# Designing a minibinder for a BFN domain-containing protein

The target is a BFN domain-containing protein from Atribacterota, possibly a single domain of it.

Target sequence: MLKMKVQGLMFDQKNSMAVVVLIDEEEKRSLPIWIGLFEAQAILLGLQEVDTPRPLTHDLISSILQKLDTKLDKVVITNIVDNTFYALLYLKLNEQEVTVDSRPSDGIALALKTGAPIFISEEIMNSTTVAMGDIDDKEIEDFRKFLETLKPEDLQKYLGQDK

Starting binder sequence: SRPTLEELVNTAMRINRRYGAPILIVADDIEEAALLLIARALALINGLSPEEVRRYMEEVARELRQ

Predicted starting complex, target first:
Amino acid sequence: MLKMKVQGLMFDQKNSMAVVVLIDEEEKRSLPIWIGLFEAQAILLGLQEVDTPRPLTHDLISSILQKLDTKLDKVVITNIVDNTFYALLYLKLNEQEVTVDSRPSDGIALALKTGAPIFISEEIMNSTTVAMGDIDDKEIEDFRKFLETLKPEDLQKYLGQDK
Amino acid sequence: SRPTLEELVNTAMRINRRYGAPILIVADDIEEAALLLIARALALINGLSPEEVRRYMEEVARELRQ
Repeated sequence: MLKMKVQGLMFDQKNSMAVVVLIDEEEKRSLPIWIGLFEAQAILLGLQEVDTPRPLTHDLISSILQKLDTKLDKVVITNIVDNTFYALLYLKLNEQEVTVDSRPSDGIALALKTGAPIFISEEIMNSTTVAMGDIDDKEIEDFRKFLETLKPEDLQKYLGQDK
Repeated sequence: SRPTLEELVNTAMRINRRYGAPILIVADDIEEAALLLIARALALINGLSPEEVRRYMEEVARELRQ
């Protein structure tokens, strides 16, 4: 299994969707996961460590686990079926390991709230991740030079709007 | 040769990672989000402060909506 962290979120307000991007600790592989807007907001709250006057859903779940002396040991994104990602919560209860089916988004939000590590399976790692190489100063300078020749409106041509 | 949008987005993500900045982008659609990500990467490599990046991103978003 490969350990991951949340790299970021991109929100698509028009379609009420978002993308959460996971990246491994060596920053060589990324995994984009399309999720709903509310799911992304839950992850965002965990990332920003926002305090709210009343516990939100994932705060409440975390509190229930704590009151039951149950630890979230890890979250594993296990497989993809028909473009849907599946995850398991690994709970430790009275020296016993219990697994719970979860959406990746809920698992990620809980992991951020509890400090539990996030992993992806070998199936996901080998089939679904995007390789991300390190960037050097030459590549950064080439990127800068290219964009300095463009105005912001020129970037919209990459959307195919002027074809 | 001229880079594709996918290549620019990948480069922008790698730049954001090198500068240690989380990617938090809000847009009307995913294509606009990609353009904002690219603009953010440009601001970071030019050494803008967090407040300057925020103002720049607001200006870019305004231009894209025109």

All structures and binding outcomes here are computed predictions, with none measured in the lab.

## The second helix and the strand

The first design makes the edit L42→F in the binder's second helix, and predicted affinity stays about the same. Leucine rests against the target's R144 and L147, and the larger phenylalanine also reaches E148, while binder I25 picks up target M10. The added contact brings no clear benefit, so the starting sequence remains the working design.

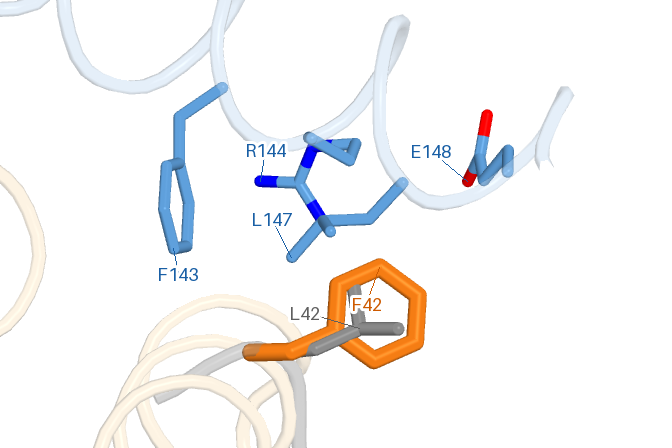
L42→F beside target F143, R144, L147 and E148, with the old side chain in gray, the new one in orange and target residues in blue. The close-ups each come from a single predicted structure, whose polar contacts are dashed; some don't hold up in repeat predictions, and the text doesn't count them.

Combining P3→F, I23→V, I25→F and I45→V is expected to reduce affinity sharply. In the working design, the binder's strand pairs with a target strand, I23 making backbone hydrogen bonds to Q7 and L9, and I25 to L9 and F11. Binder P3 lies against target F146, and binder I45 against I140, F143 and R144. The variant has no reliable bound structure, so the damage cannot be traced to one edit, and none is kept.

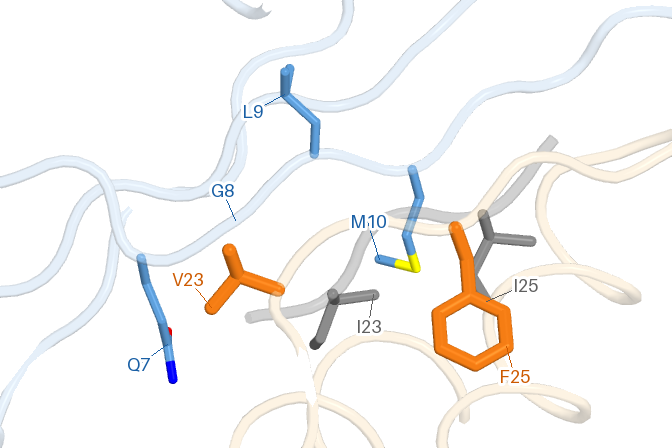
I23→V and I25→F alongside target Q7, G8, L9 and M10.

With R2→P, A27→G, L42→F and R55→E, the next design is predicted to bind more tightly. Near the binder's N-terminus, P2 still touches target F146 but gives up arginine's packing and hydrogen bond with Y158. G27 preserves the strand's backbone bonds to target F11 and Q13, which need no side chain, and F42 again reaches target E148. Position 55, in the third helix, has no lasting target contact before or after.

Elsewhere, binder M13 and R17 lose their packing against target M132, and binder R18 loses a hydrogen bond to the backbone of I135. These contacts do not explain the gain, and since L42→F alone made little difference, no single edit can be credited. All four carry forward into the new working design.

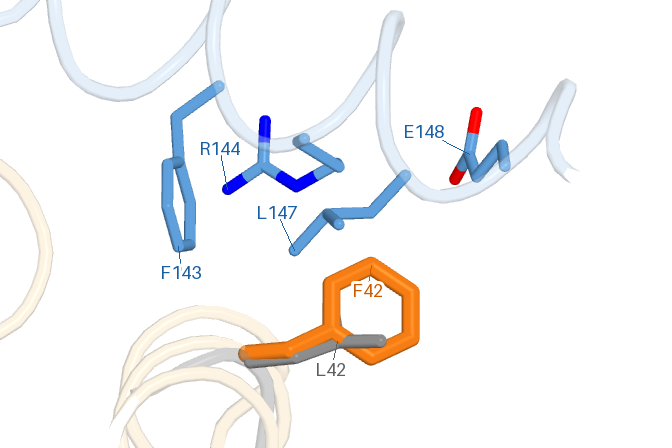
L42→F with target F143, R144, L147 and E148.

## Along the first helix

The set L5→R, R17→E, A41→Q and I45→M is predicted to diminish binding greatly. Binder R17 forms salt bridges with the target's E27 and D134, so a glutamate would put negative charge beside two acids. The other edits alter nonpolar contacts: binder L5 with target Y158, and binder A41 and I45 with target F143. Charge repulsion and poorer packing are both plausible, but no dependable complex emerges to distinguish them. The working design stays.

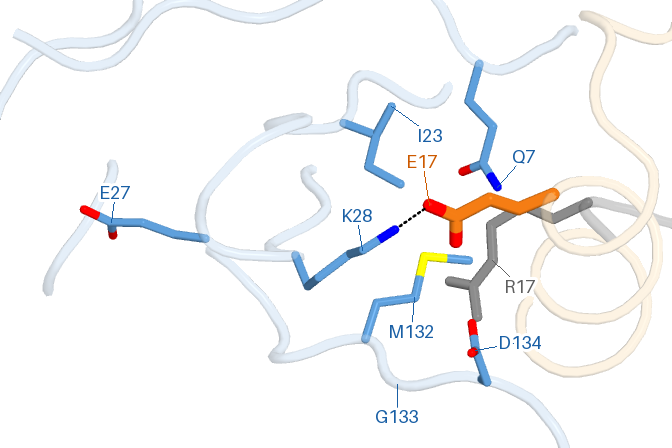
R17→E among target I23, E27, M132, G133 and D134.

A design carrying L8→V, R14→P, D28→R and A34→I is expected to be a much weaker binder and is dropped. Binder L8 normally sits among the target's aromatic F143, F146 and Y158, while binder R14 bonds to the backbone of G133 and D134 and pairs with E139. Binder D28 makes a backbone bond to target K14, and A34 just grazes target M10. Proline removes arginine's charge and tends to disrupt a helix, making it a suspect, although the variant's placement is too uncertain to tell.

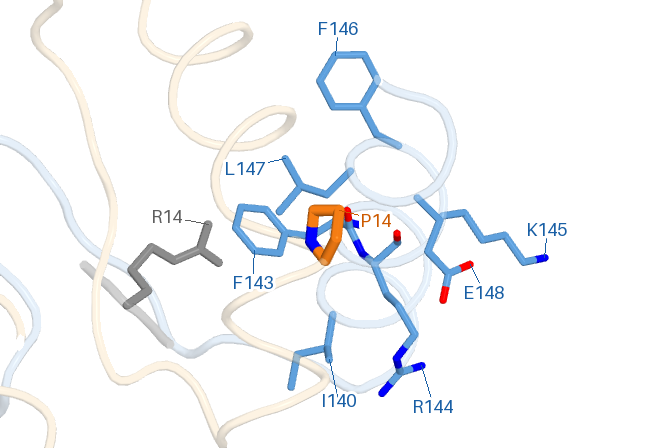
R14→P, overlaid on the working design's pose, with target I140, F143, R144, F146 and L147.

On its own, N16→M in the first helix is predicted to boost binding by a wide margin. The asparagine has no steady contact with the target, and the methionine only brushes target Q7. More happens nearby: binder M13 and R17 regain their packing against target M132, and R17 adds a hydrogen bond to its backbone, though binder A12 loses touch with target F143. Methionine favors a helix more than asparagine does, so it may steady this segment and help position its neighbors. This becomes the working design.

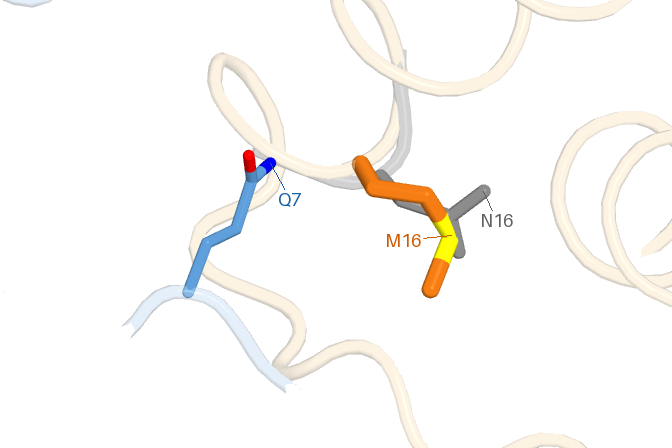
N16→M near target Q7.

## The helix faces around target F143

Together, T11→L, R18→V, E32→M and I38→M are expected to reduce affinity severely. Binder R18 makes a salt bridge with target D137 and a hydrogen bond to the backbone of I135, neither of which a valine side chain can supply. Binder T11 and I38 both meet target F143, while E32 only skims target L159. With no trustworthy bound arrangement for the variant, the cause remains open, and the edits are discarded.

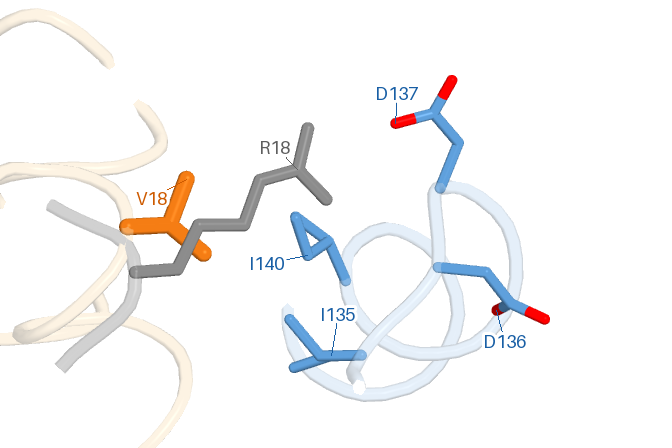
R18→V next to target I135, D136, D137 and I140.

The single edit I38→F, in the second helix, gives a design that is predicted to bind far more weakly. Isoleucine nestles against target F143 and L147, whereas phenylalanine hardly touches either, and binder L35 also loses target Y158. A larger hydrophobic residue thus makes less contact, probably because its rigid, flat ring fits poorly in a space that suits isoleucine. I38 stays.

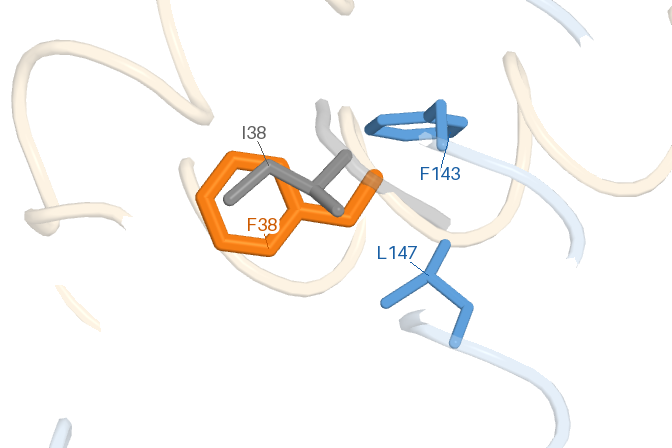
I38→F facing target F143 and L147.

Tried alone, T11→L in the first helix is expected to leave affinity essentially unchanged. Leucine lies against target F143 just as threonine does, while binder R17 loses its packing with target M132. Extra hydrophobicity seems to buy nothing here, and the edit is not kept. The result also suggests that the earlier set containing T11→L suffered from its other edits, or from their combination.

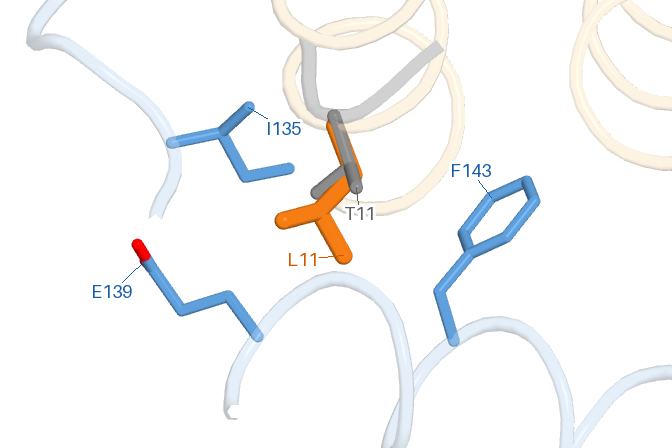
T11→L with target I135, E139 and F143.

## The strand and the third helix

With V26→I in the strand, the design is predicted to bind about as tightly as before. Both side chains contact target F11 and Q13, and both are beta-branched, a shape well suited to strands. The extra carbon finds no new partner, and binder R17 loses its hydrogen bond to the backbone of target M132. The working design retains valine.

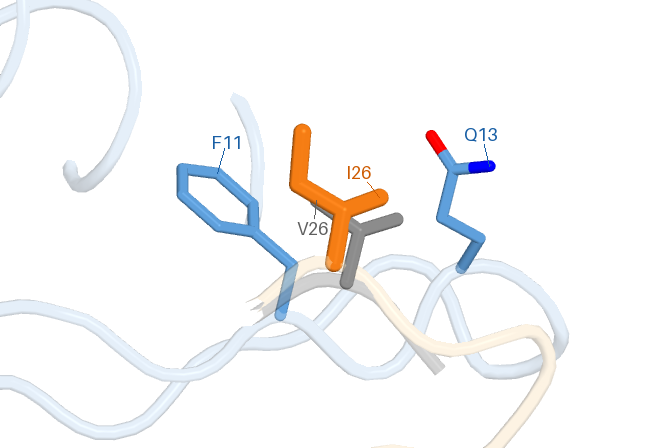
V26→I beside target F11 and Q13.

Near the end of the third helix, L64→R is predicted to diminish binding. Leucine rests on target L155, while arginine instead lies against Q156 and makes a backbone hydrogen bond with it. Binder L5 and L35 both lose contact with target Y158. The new polar interaction apparently fails to repay the lost hydrophobic packing, so L64 remains.

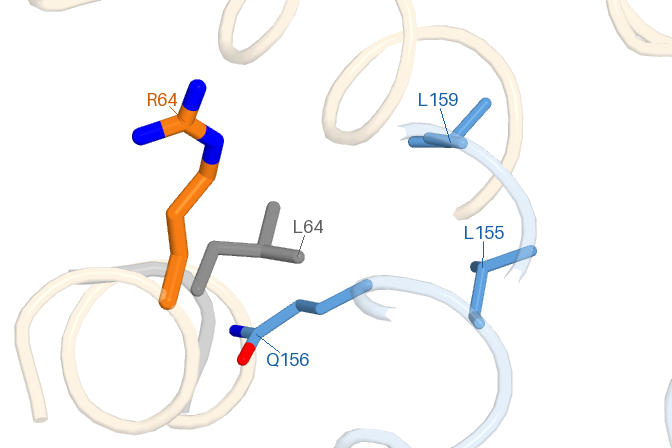
L64→R near target L155, Q156 and L159.

Back in the strand, I23→A is expected to make a much weaker binder. The backbone bonds to target Q7 and L9 survive, but alanine loses isoleucine's packing against Q7, G8 and M10. In the binder's first helix, M13, R14 and R17 all stop packing against target M132, and M13 now meets Q7. Strand pairing alone appears insufficient: the isoleucine side chain may both cover the target strand and support the neighboring helix. The edit is set aside.

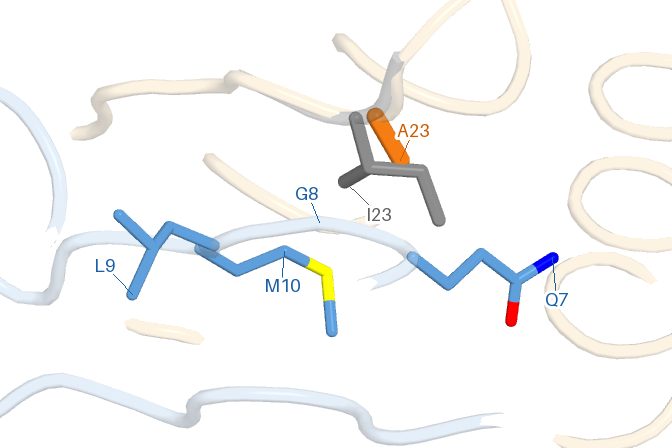
I23→A along target Q7, G8, L9 and M10.

## Where the helices meet the target's strands

The design with M13→W, R14→K, D29→Y and L64→I is predicted to bind much more weakly. Tryptophan at position 13 leaves target M132 for Q7, G8, M10 and V21. K14 keeps the salt bridge to target E139 and the packing with M132 and I135, but lacks arginine's hydrogen bonds to the backbone of G133 and D134. In the binder's loop, Y29 settles against target K14, which aspartate only brushed, and in the third helix I64 trades packing with target L155 for a backbone bond to Q156.

Binder R17 also loses its bond to the backbone of target M132, and binder L37 loses target M10. A looser hold on the target's M132–D134 loop is one reasonable explanation, but no edit is isolated, and none is carried forward.

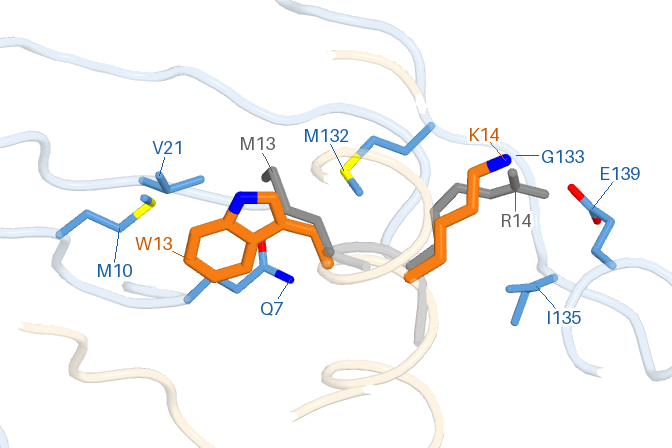
R14→K and M13→W among target Q7, M10, V21, M132, G133, I135 and E139.

Applying M13→N, I15→W, I23→N and E31→S is expected to reduce affinity steeply. The asparagines put polar groups where binder M13 meets target M132 and binder I23 covers the target strand. Tryptophan adds bulk where I15 fits against target I135 and F143, and serine shortens the side chain that reaches target L159. Any of these could matter, and the variant cannot be placed on the target with confidence. The working design is unchanged.

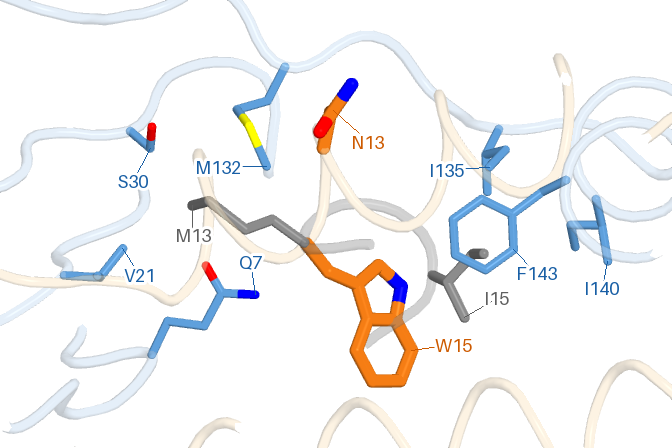
I15→W and M13→N, overlaid on the working design's pose, with target Q7, V21, M132, I135, I140 and F143.

Another design brings together I23→T, E32→V, A33→L and I38→Y, and is expected to be a far weaker binder. Binder E32 only lightly touches target L159, as A33 does M10 and F11. The other edits shrink I23 and put a ring at position 38, echoing the unfavorable single edits I23→A and I38→F. That resemblance is only suggestive, since no convincing bound structure is predicted. These edits are left behind.

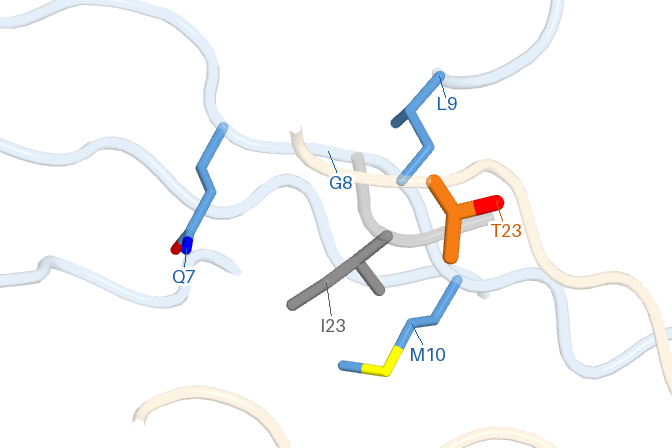
I23→T next to target Q7, G8, L9 and M10.

In the second helix, L37→V is predicted to diminish binding substantially. Valine still contacts target M10, as leucine does, and binder A12 even regains target F143, so the contacts do not account for the loss. Valine is shorter and less comfortable in a helix, which might disturb the binder's own packing. L37 is retained.

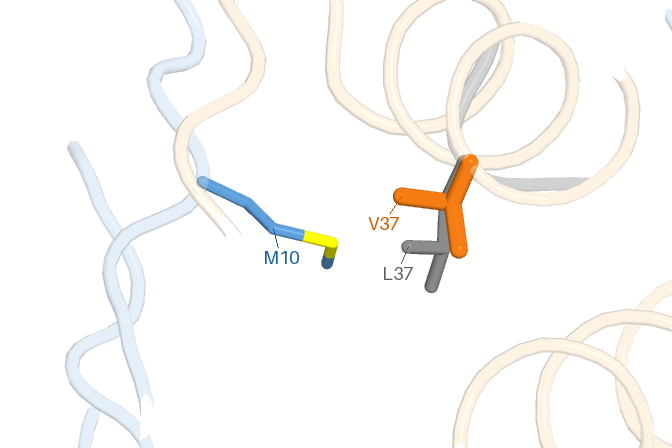
L37→V beside target M10.

## The whole interface

The best design overall carries R2→P, N16→M, A27→G, L42→F and R55→E. Its complex is modelled with confidence, and it is predicted to bind much more tightly than the starting design.

Final binder sequence: SPPTLEELVNTAMRIMRRYGAPILIVGDDIEEAALLLIARAFALINGLSPEEVREYMEEVARELRQ

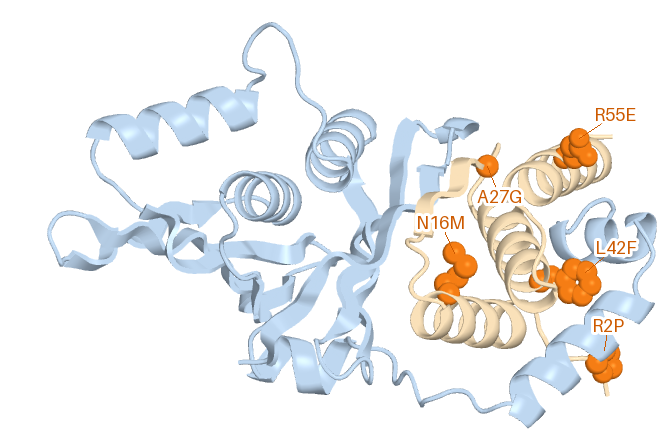
The final complex, with the target in pale blue, the binder in pale orange and side chains that differ from the start as orange spheres.

The predictions favor a binder whose residues 23 to 28 pair, backbone to backbone, with the target from Q7 to K14. Position 23 does better with isoleucine's hydrophobic bulk than with alanine, while position 26 accepts valine or isoleucine. On the first helix, the favored design uses M13 against target M132 and arginines at 14, 17 and 18, which bond to the target's loop backbone and pair with its acidic E27, D134, D137 and E139. Methionine at 16 gives the clearest predicted gain despite hardly touching the target.

Around the target's F143, F146, L147, L155 and Y158, the predictions favor well-fitted aliphatic side chains, supplied by binder L8, I15, L35, I38, I45 and L64. Binder positions 11 and 42 are more forgiving, tolerating leucine and phenylalanine respectively. Single edits argue against phenylalanine at 38, valine at 37 and arginine at 64. Replacing the first helix's arginines also looks unfavorable, though that evidence comes only from designs with several edits at once.